The site on phosphocarrier protein HPr from Eubacteriales poses a mixed chemical problem: an exposed, greasy stretch of helix sits among lysines, arginines and small polar residues. A nanobody has to cover the nonpolar part without stranding the charges beside it. All structures here are computed, and every statement about binding comes from a prediction rather than a measurement.

Target sequence: MKEFTYQIREQNGIHARPAAQLVKEAQKFSSDLTVEKDGRSANLKKLFALMALNVRCGDKVVLSVSGPDEQNAMQSLKTFFQEYL

Starting nanobody, numbered sequentially along the chain: EVQLQASGGGFVQPGGSLRLSCAASGATISNYHTGWFRQAPGKEREFVSAIVTSGREIHYYADSVKGRFTISRDNSKNTVYLQMNSLRAEDTATYYCAWEDLRNPRSEYTYWGQGTQVTVSS

Predicted structure:
Amino acid sequence: MKEFTYQIREQNGIHARPAAQLVKEAQKFSSDLTVEKDGRSANLKKLFALMALNVRCGDKVVLSVSGPDEQNAMQSLKTFFQEYL
Amino acid sequence: EVQLQASGGGFVQPGGSLRLSCAASGATISNYHTGWFRQAPGKEREFVSAIVTSGREIHYYADSVKGRFTISRDNSKNTVYLQMNSLRAEDTATYYCAWEDLRNPRSEYTYWGQGTQVTVSS
């Protein structure tokens, strides 16, 4: 299992377009990928659950990855968050 | 068991309108996030619209459909709708409704309807 904490810089947070892109990226991996905000968590492969977290600019989130391709999955998530969020 | 029945598709000319319906059995709509995806031949399935609860109802739309499509639901009929106006050829796709249990976001399946075909052509 790998974890990564990130503070959202995107002014609109994880809004519909980056949420859909993030879920599509997460679905490429066999690992379990989750995001947590303020004690609530969501499966990163589920678009509606991710949107329901209502992640906004300035929020701190914890990404958790566990599975057979967890190294590649965490690298992909870090790149996505750092590039677009 | 949750079963979703999508309907309302058909043939329409550009500029026309259609209303899609997705009714459920085995589930109560107020316990679910609900929405629509579409898939054109040779393309990946894409998000269209959703009603999501985060303290209150939030309506989401893909950029390509904003201002033309409206999502709504009727809890008494256990049904989610997609009103599609000003239809274009690029809206041609099979439209799928999707429901996710909002009470268990980490482990629940997305439930899918069988799809309804929308064809926009002269």

At the start, binder H33, F37, F47, A50, V52, A98 and E100 surround target F48, and the binder's CDR3 loop reaches target S41, N43 and K46. Each step changes the binder and is compared with the best design so far.

## Step 1: A98W

A98W is predicted to destabilize the complex. The small CDR3 alanine rests against target F48, whereas the tryptophan variant has no reliable placement. A large, rigid indole probably does not fit beside that ring.

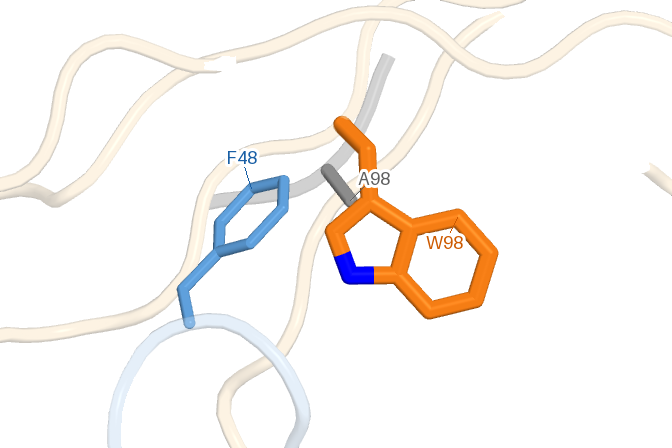
A98W beside target F48, with the old side chain gray, the new one orange and target residues blue. These views use one predicted model apiece and draw its polar contacts as dashes; the text counts only contacts that most of the models share.

## Step 2: G35L

With G35L, the nanobody is predicted to bind much more weakly. This CDR1 glycine only grazes target F48, and with leucine the docking becomes uncertain. The space above the glycine may be room that the target needs.

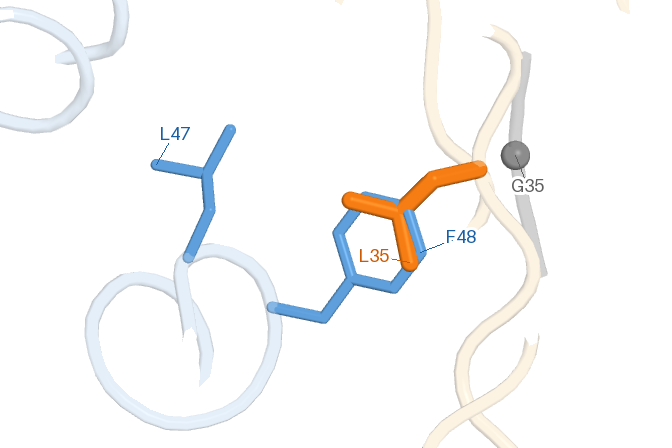
G35L laid onto the earlier pose, near target L47 and F48.

## Step 3: E100L

E100L is predicted to weaken binding. The CDR3 glutamate lies against target K46 and F48 and hydrogen-bonds to the backbone of target A49. Leucine cannot make that bond, which may be why no dependable binding geometry emerges.

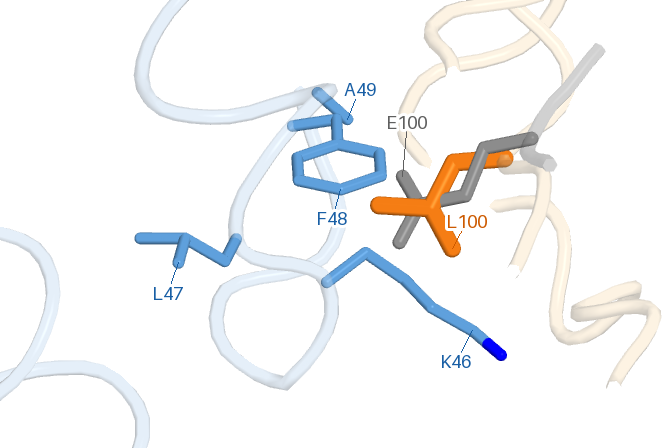
E100L overlaid on the earlier pose, with target K46, L47, F48 and A49.

## Step 4: E100Y

E100Y is also predicted to destabilize the complex, and leaves its arrangement uncertain. Tyrosine can hydrogen-bond, but a bulky neutral ring seems a poor substitute for a carboxylate near target K46.

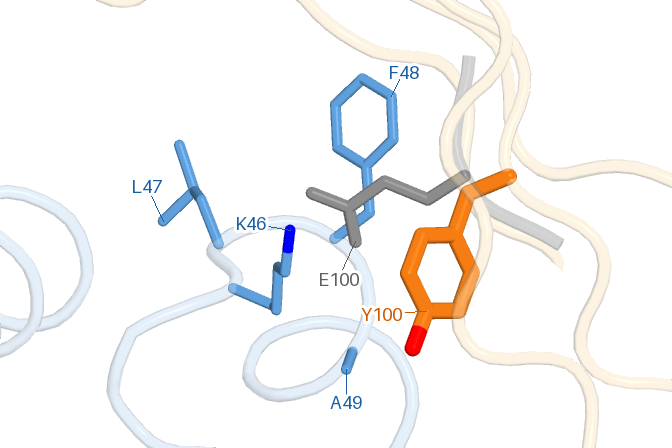
E100Y with target K46, L47, F48 and A49.

## Step 5: A98R

A98R leaves predicted binding about the same, and alanine stays. Arginine keeps the contact with target F48. Its flexible chain can perhaps bend out of the way where tryptophan cannot.

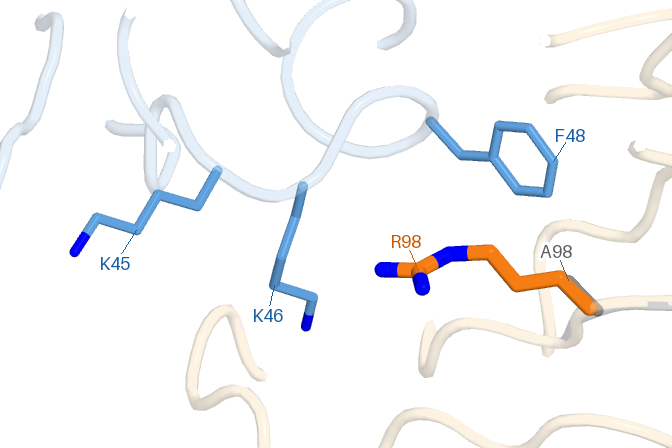
A98R near target K45, K46 and F48.

## Step 6: R106L

R106L is predicted to stabilize the complex and is carried forward. The CDR3 arginine hydrogen-bonds to target S41. Leucine instead lies against target S41 and A42, keeping the backbone hydrogen bond to target N43. Nonpolar contact with this strand appears to be worth more than the lost bond, even though binder E108 now sits near the like-charged target D32.

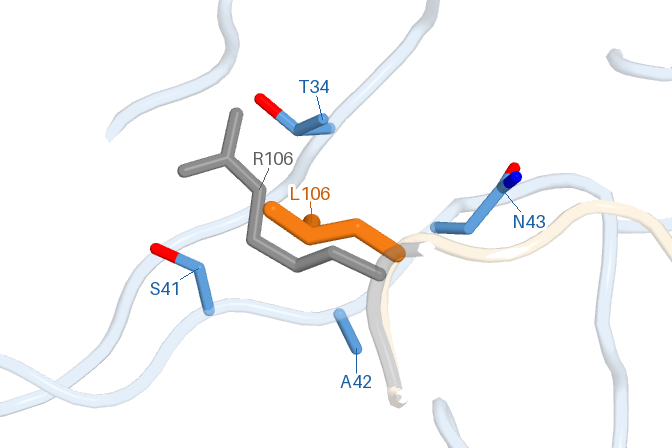
R106L with target T34, S41, A42 and N43.

## Step 7: G35F

G35F is predicted to destabilize the complex severely. The glycine's light touch on target F48 gives way to an unresolved interface, suggesting that a second aromatic ring crowds the first.

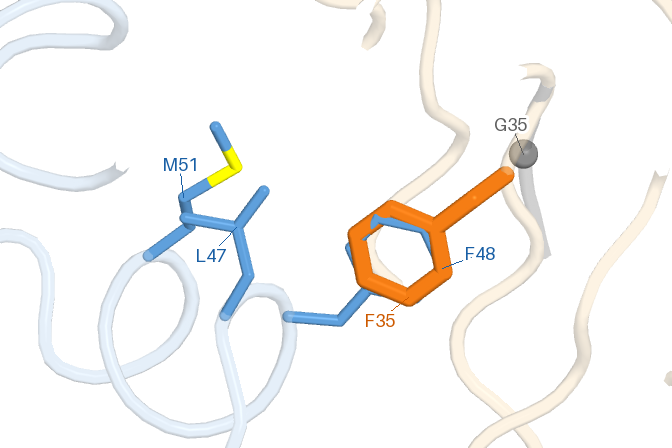
G35F placed on the earlier pose, near target L47, F48 and M51.

## Step 8: T34F

The T34F variant is predicted to bind more weakly. Old and new CDR1 residues alike only brush target F48, so the ring adds no useful contact. Elsewhere, binder D63 loses its salt bridge with target R17, possibly through a small shift of the nanobody.

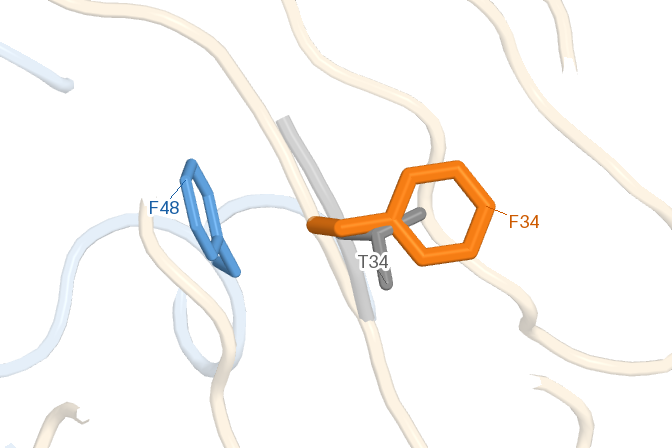
T34F and target F48.

## Step 9: E100I+L106S

E100I+L106S is predicted to weaken binding sharply, and the complex cannot be modelled reliably. The pair removes both the carboxylate near target K46 and the leucine against target S41 and A42. Either loss could contribute.

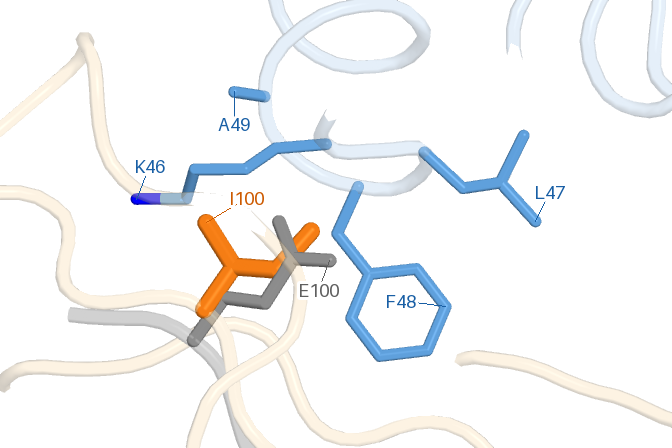
E100I laid onto the earlier pose, with target K46, L47, F48 and A49.

## Step 10: G35R

G35R is predicted to destabilize the complex greatly, again with no trustworthy placement. Flexibility does not help here: arginine probably brings both bulk and charge into the space beside target F48.

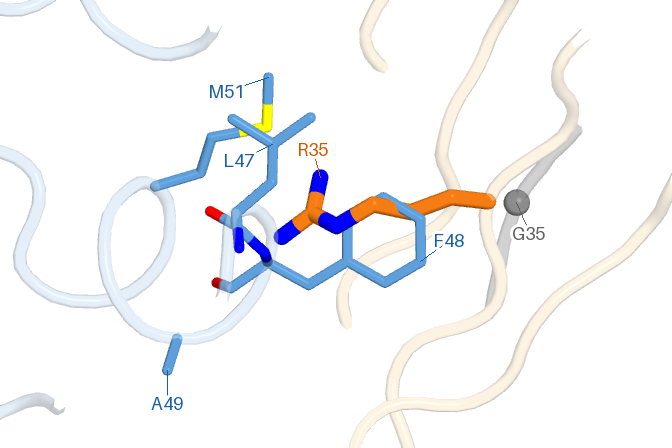
G35R overlaid on the earlier pose, near target L47, F48, A49 and M51.

## Step 11: I58L+E100D

With I58L+E100D, the nanobody is predicted to bind more tightly, and both changes are kept. In CDR2, isoleucine has no consistent target contact, while leucine reaches target N54. The shorter aspartate gives up the hydrogen bond to the target A49 backbone, but forms a salt bridge with target K46 and stays against F48. Both new contacts are plausible gains, and neither change is tested alone.

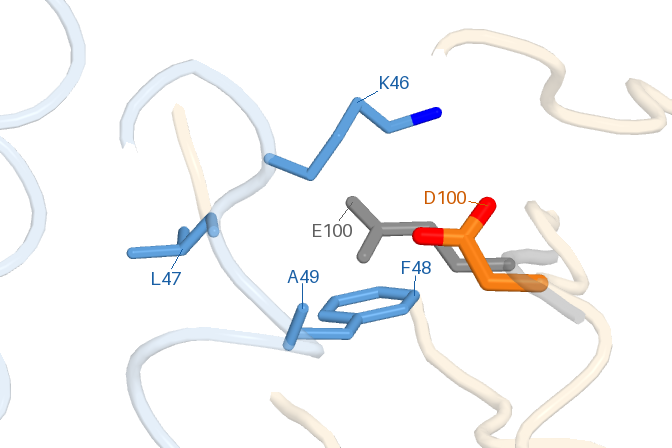
E100D with target K46, L47, F48 and A49.

## Step 12: S54E

S54E is predicted to make binding far weaker. In the best design so far, this CDR2 serine sits against target A52 and hydrogen-bonds to its backbone and to target R40. Glutamate touches both residues and forms a salt bridge with R40, but loses the backbone bond. An exposed ion pair may be poor compensation for a snug hydrogen bond, though the contacts hardly explain so large a drop.

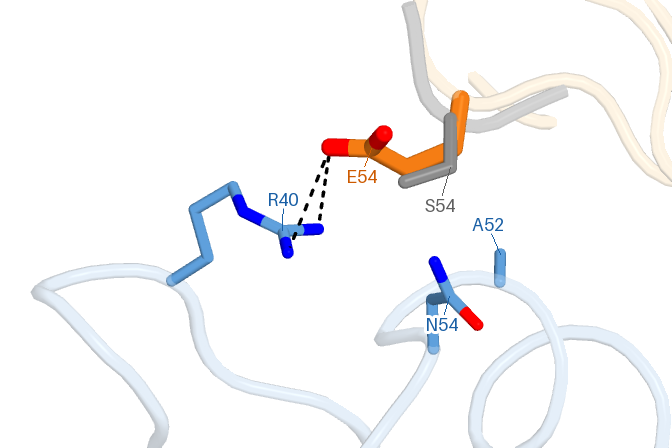
S54E with target R40, A52 and N54.

## Step 13: T34L+G35R

T34L+G35R is predicted to destabilize the complex heavily. Both original residues skim target F48, and the variant has no well-defined docking. G35R alone had a similar effect in step 10, so little can be inferred about the leucine.

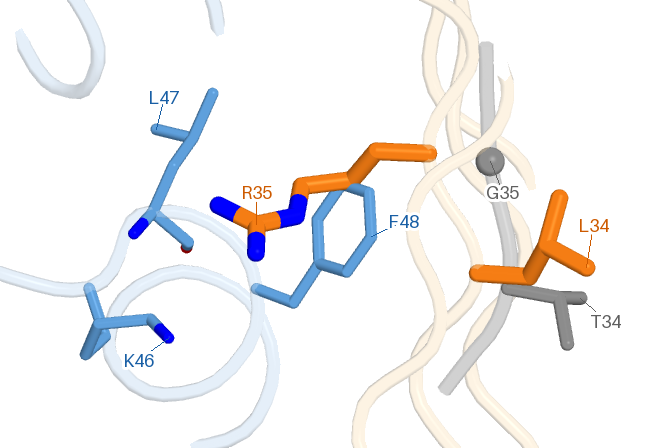
G35R and T34L laid onto the earlier pose, near target K46, L47 and F48.

## Step 14: G35R

G35R, now alone on the best design so far, is again predicted to bind much more weakly, with an uncertain interface. The changes from step 11 do not appear to make room beside target F48.

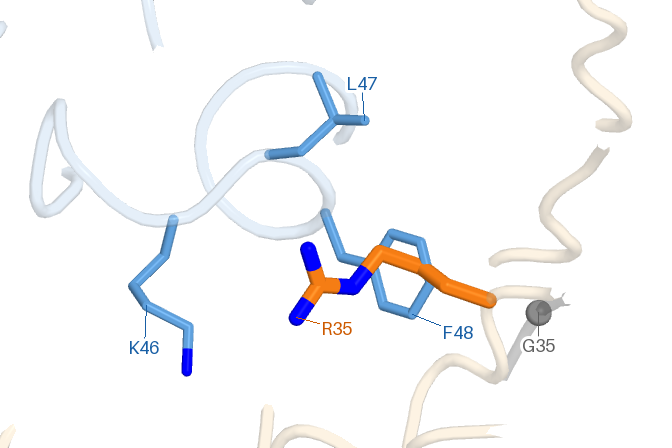
G35R placed on the earlier pose, with target K46, L47 and F48.

## Step 15: S54G+S107R

S54G+S107R is predicted to destabilize the complex. Glycine lacks the serine hydroxyl, so the hydrogen bonds to target R40 and A52 fade to glancing contacts. In CDR3, S107 lightly touches target N43 and K46, whereas arginine finds no lasting partner. The lost bonds are a plausible cause, but the two effects cannot be separated.

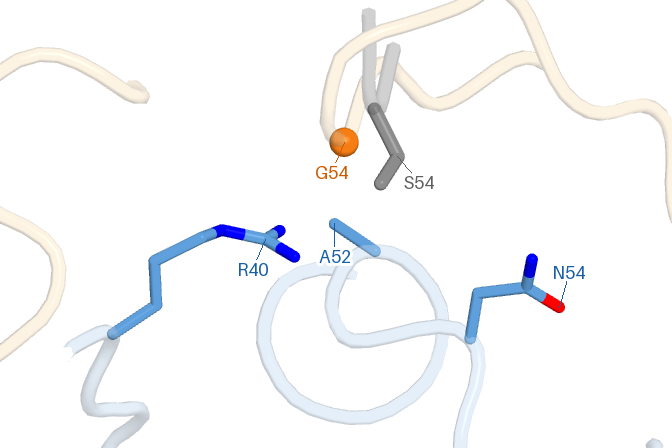
S54G with target R40, A52 and N54.

## Step 16: L106V

L106V is predicted to loosen binding. The backbone hydrogen bond to target N43 survives, but the contacts with target S41 and A42 disappear. Valine is nonpolar too, yet apparently too short to reach them.

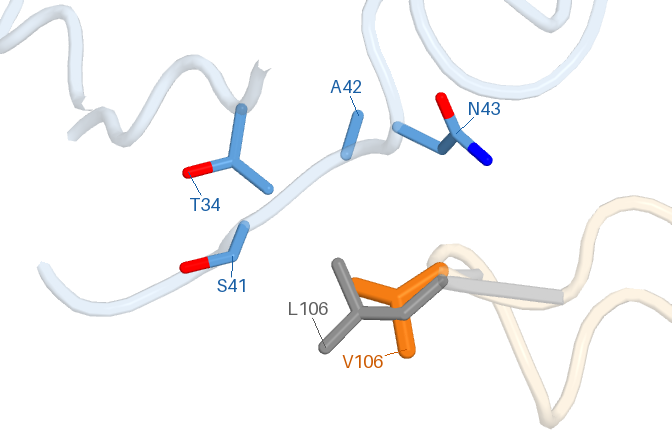
L106V with target T34, S41, A42 and N43.

## Step 17: G35A+D100E

G35A+D100E is predicted to destabilize the complex substantially, leaving no credible arrangement. It adds a methyl group near target F48 and lengthens the acid that pairs with target K46. Earlier designs accommodate E100, so suspicion falls on the alanine, although it is not tested alone.

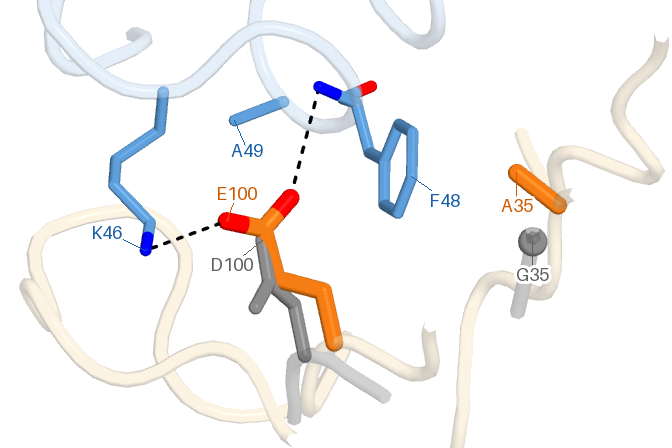
D100E and G35A near target K46, F48 and A49.

## Step 18: A98P+L106E

The A98P+L106E variant is predicted to bind far more weakly, and its contacts cannot be assigned with confidence. Proline may distort the base of CDR3 beside target F48, while glutamate puts a charge where leucine covered target S41 and A42. Either or both could be responsible.

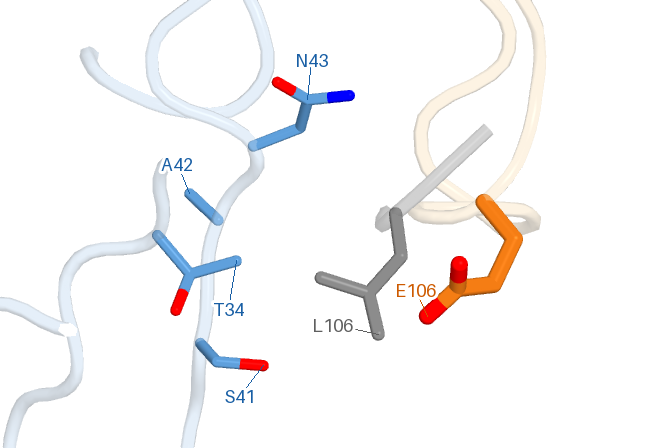
L106E with target T34, S41, A42 and N43.

## Step 19: T110I

T110I is predicted to stabilize the complex and is kept. The CDR3 threonine hydrogen-bonds to target K46, while isoleucine lies against it, probably along the lysine's hydrocarbon stem. The loop's contacts also rearrange. Binder E108 and Y109 lose backbone hydrogen bonds to K46, but binder N104 gains one, D100 fits more closely against K46, and S107 gains a backbone hydrogen bond to target N43. The benefit may come from this resettling as much as from the isoleucine contact.

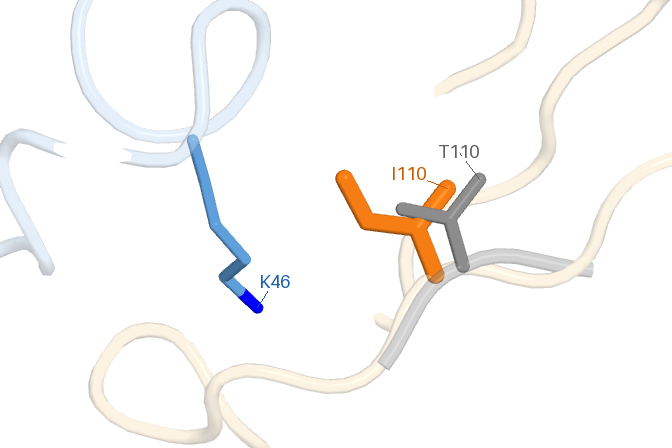
T110I and target K46.

## The resulting design

The best design overall carries I58L+E100D+R106L+T110I. It is predicted to bind much more tightly than the starting nanobody, with a confidently modelled interface.

Final sequence: EVQLQASGGGFVQPGGSLRLSCAASGATISNYHTGWFRQAPGKEREFVSAIVTSGRELHYYADSVKGRFTISRDNSKNTVYLQMNSLRAEDTATYYCAWDDLRNPLSEYIYWGQGTQVTVSS

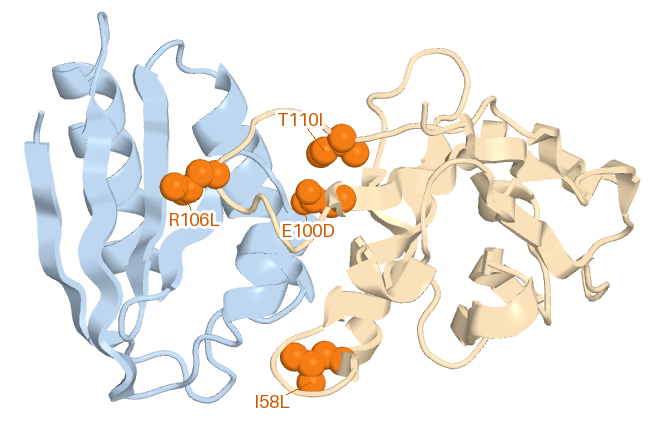
The whole final complex, with the target pale blue, the binder pale orange and the side chains that differ from the start as orange spheres.

## What this target wants

The predictions favor a largely nonpolar cradle for target L47, F48, M51 and A52, built from binder H33, F37, F47, A50, V52, Y60 and A98. Within it they favor glycine at binder position 35, since every variant replacing it is predicted to bind far more weakly. Position 98 accepts alanine or flexible arginine.

Around target K46, they favor an acid at binder position 100, aspartate in the best design, and isoleucine at 110, serving the lysine's charged tip and nonpolar stem respectively. Leucine at binder 106 covers target S41 and A42, while the CDR3 backbone hydrogen-bonds to target N43 and K46. At the rim, binder S54 bonds to the target A52 backbone, binder L58 meets target N54, and binder D63 pairs with target R17.

The predictions disfavor large rings at binder positions 34 and 98, neutral replacements at 100, a shorter side chain at 106, and trading the serine at 54 for a salt bridge. Two like-charge pairings remain untested: binder E108 near target D32, and binder R56 near target R56.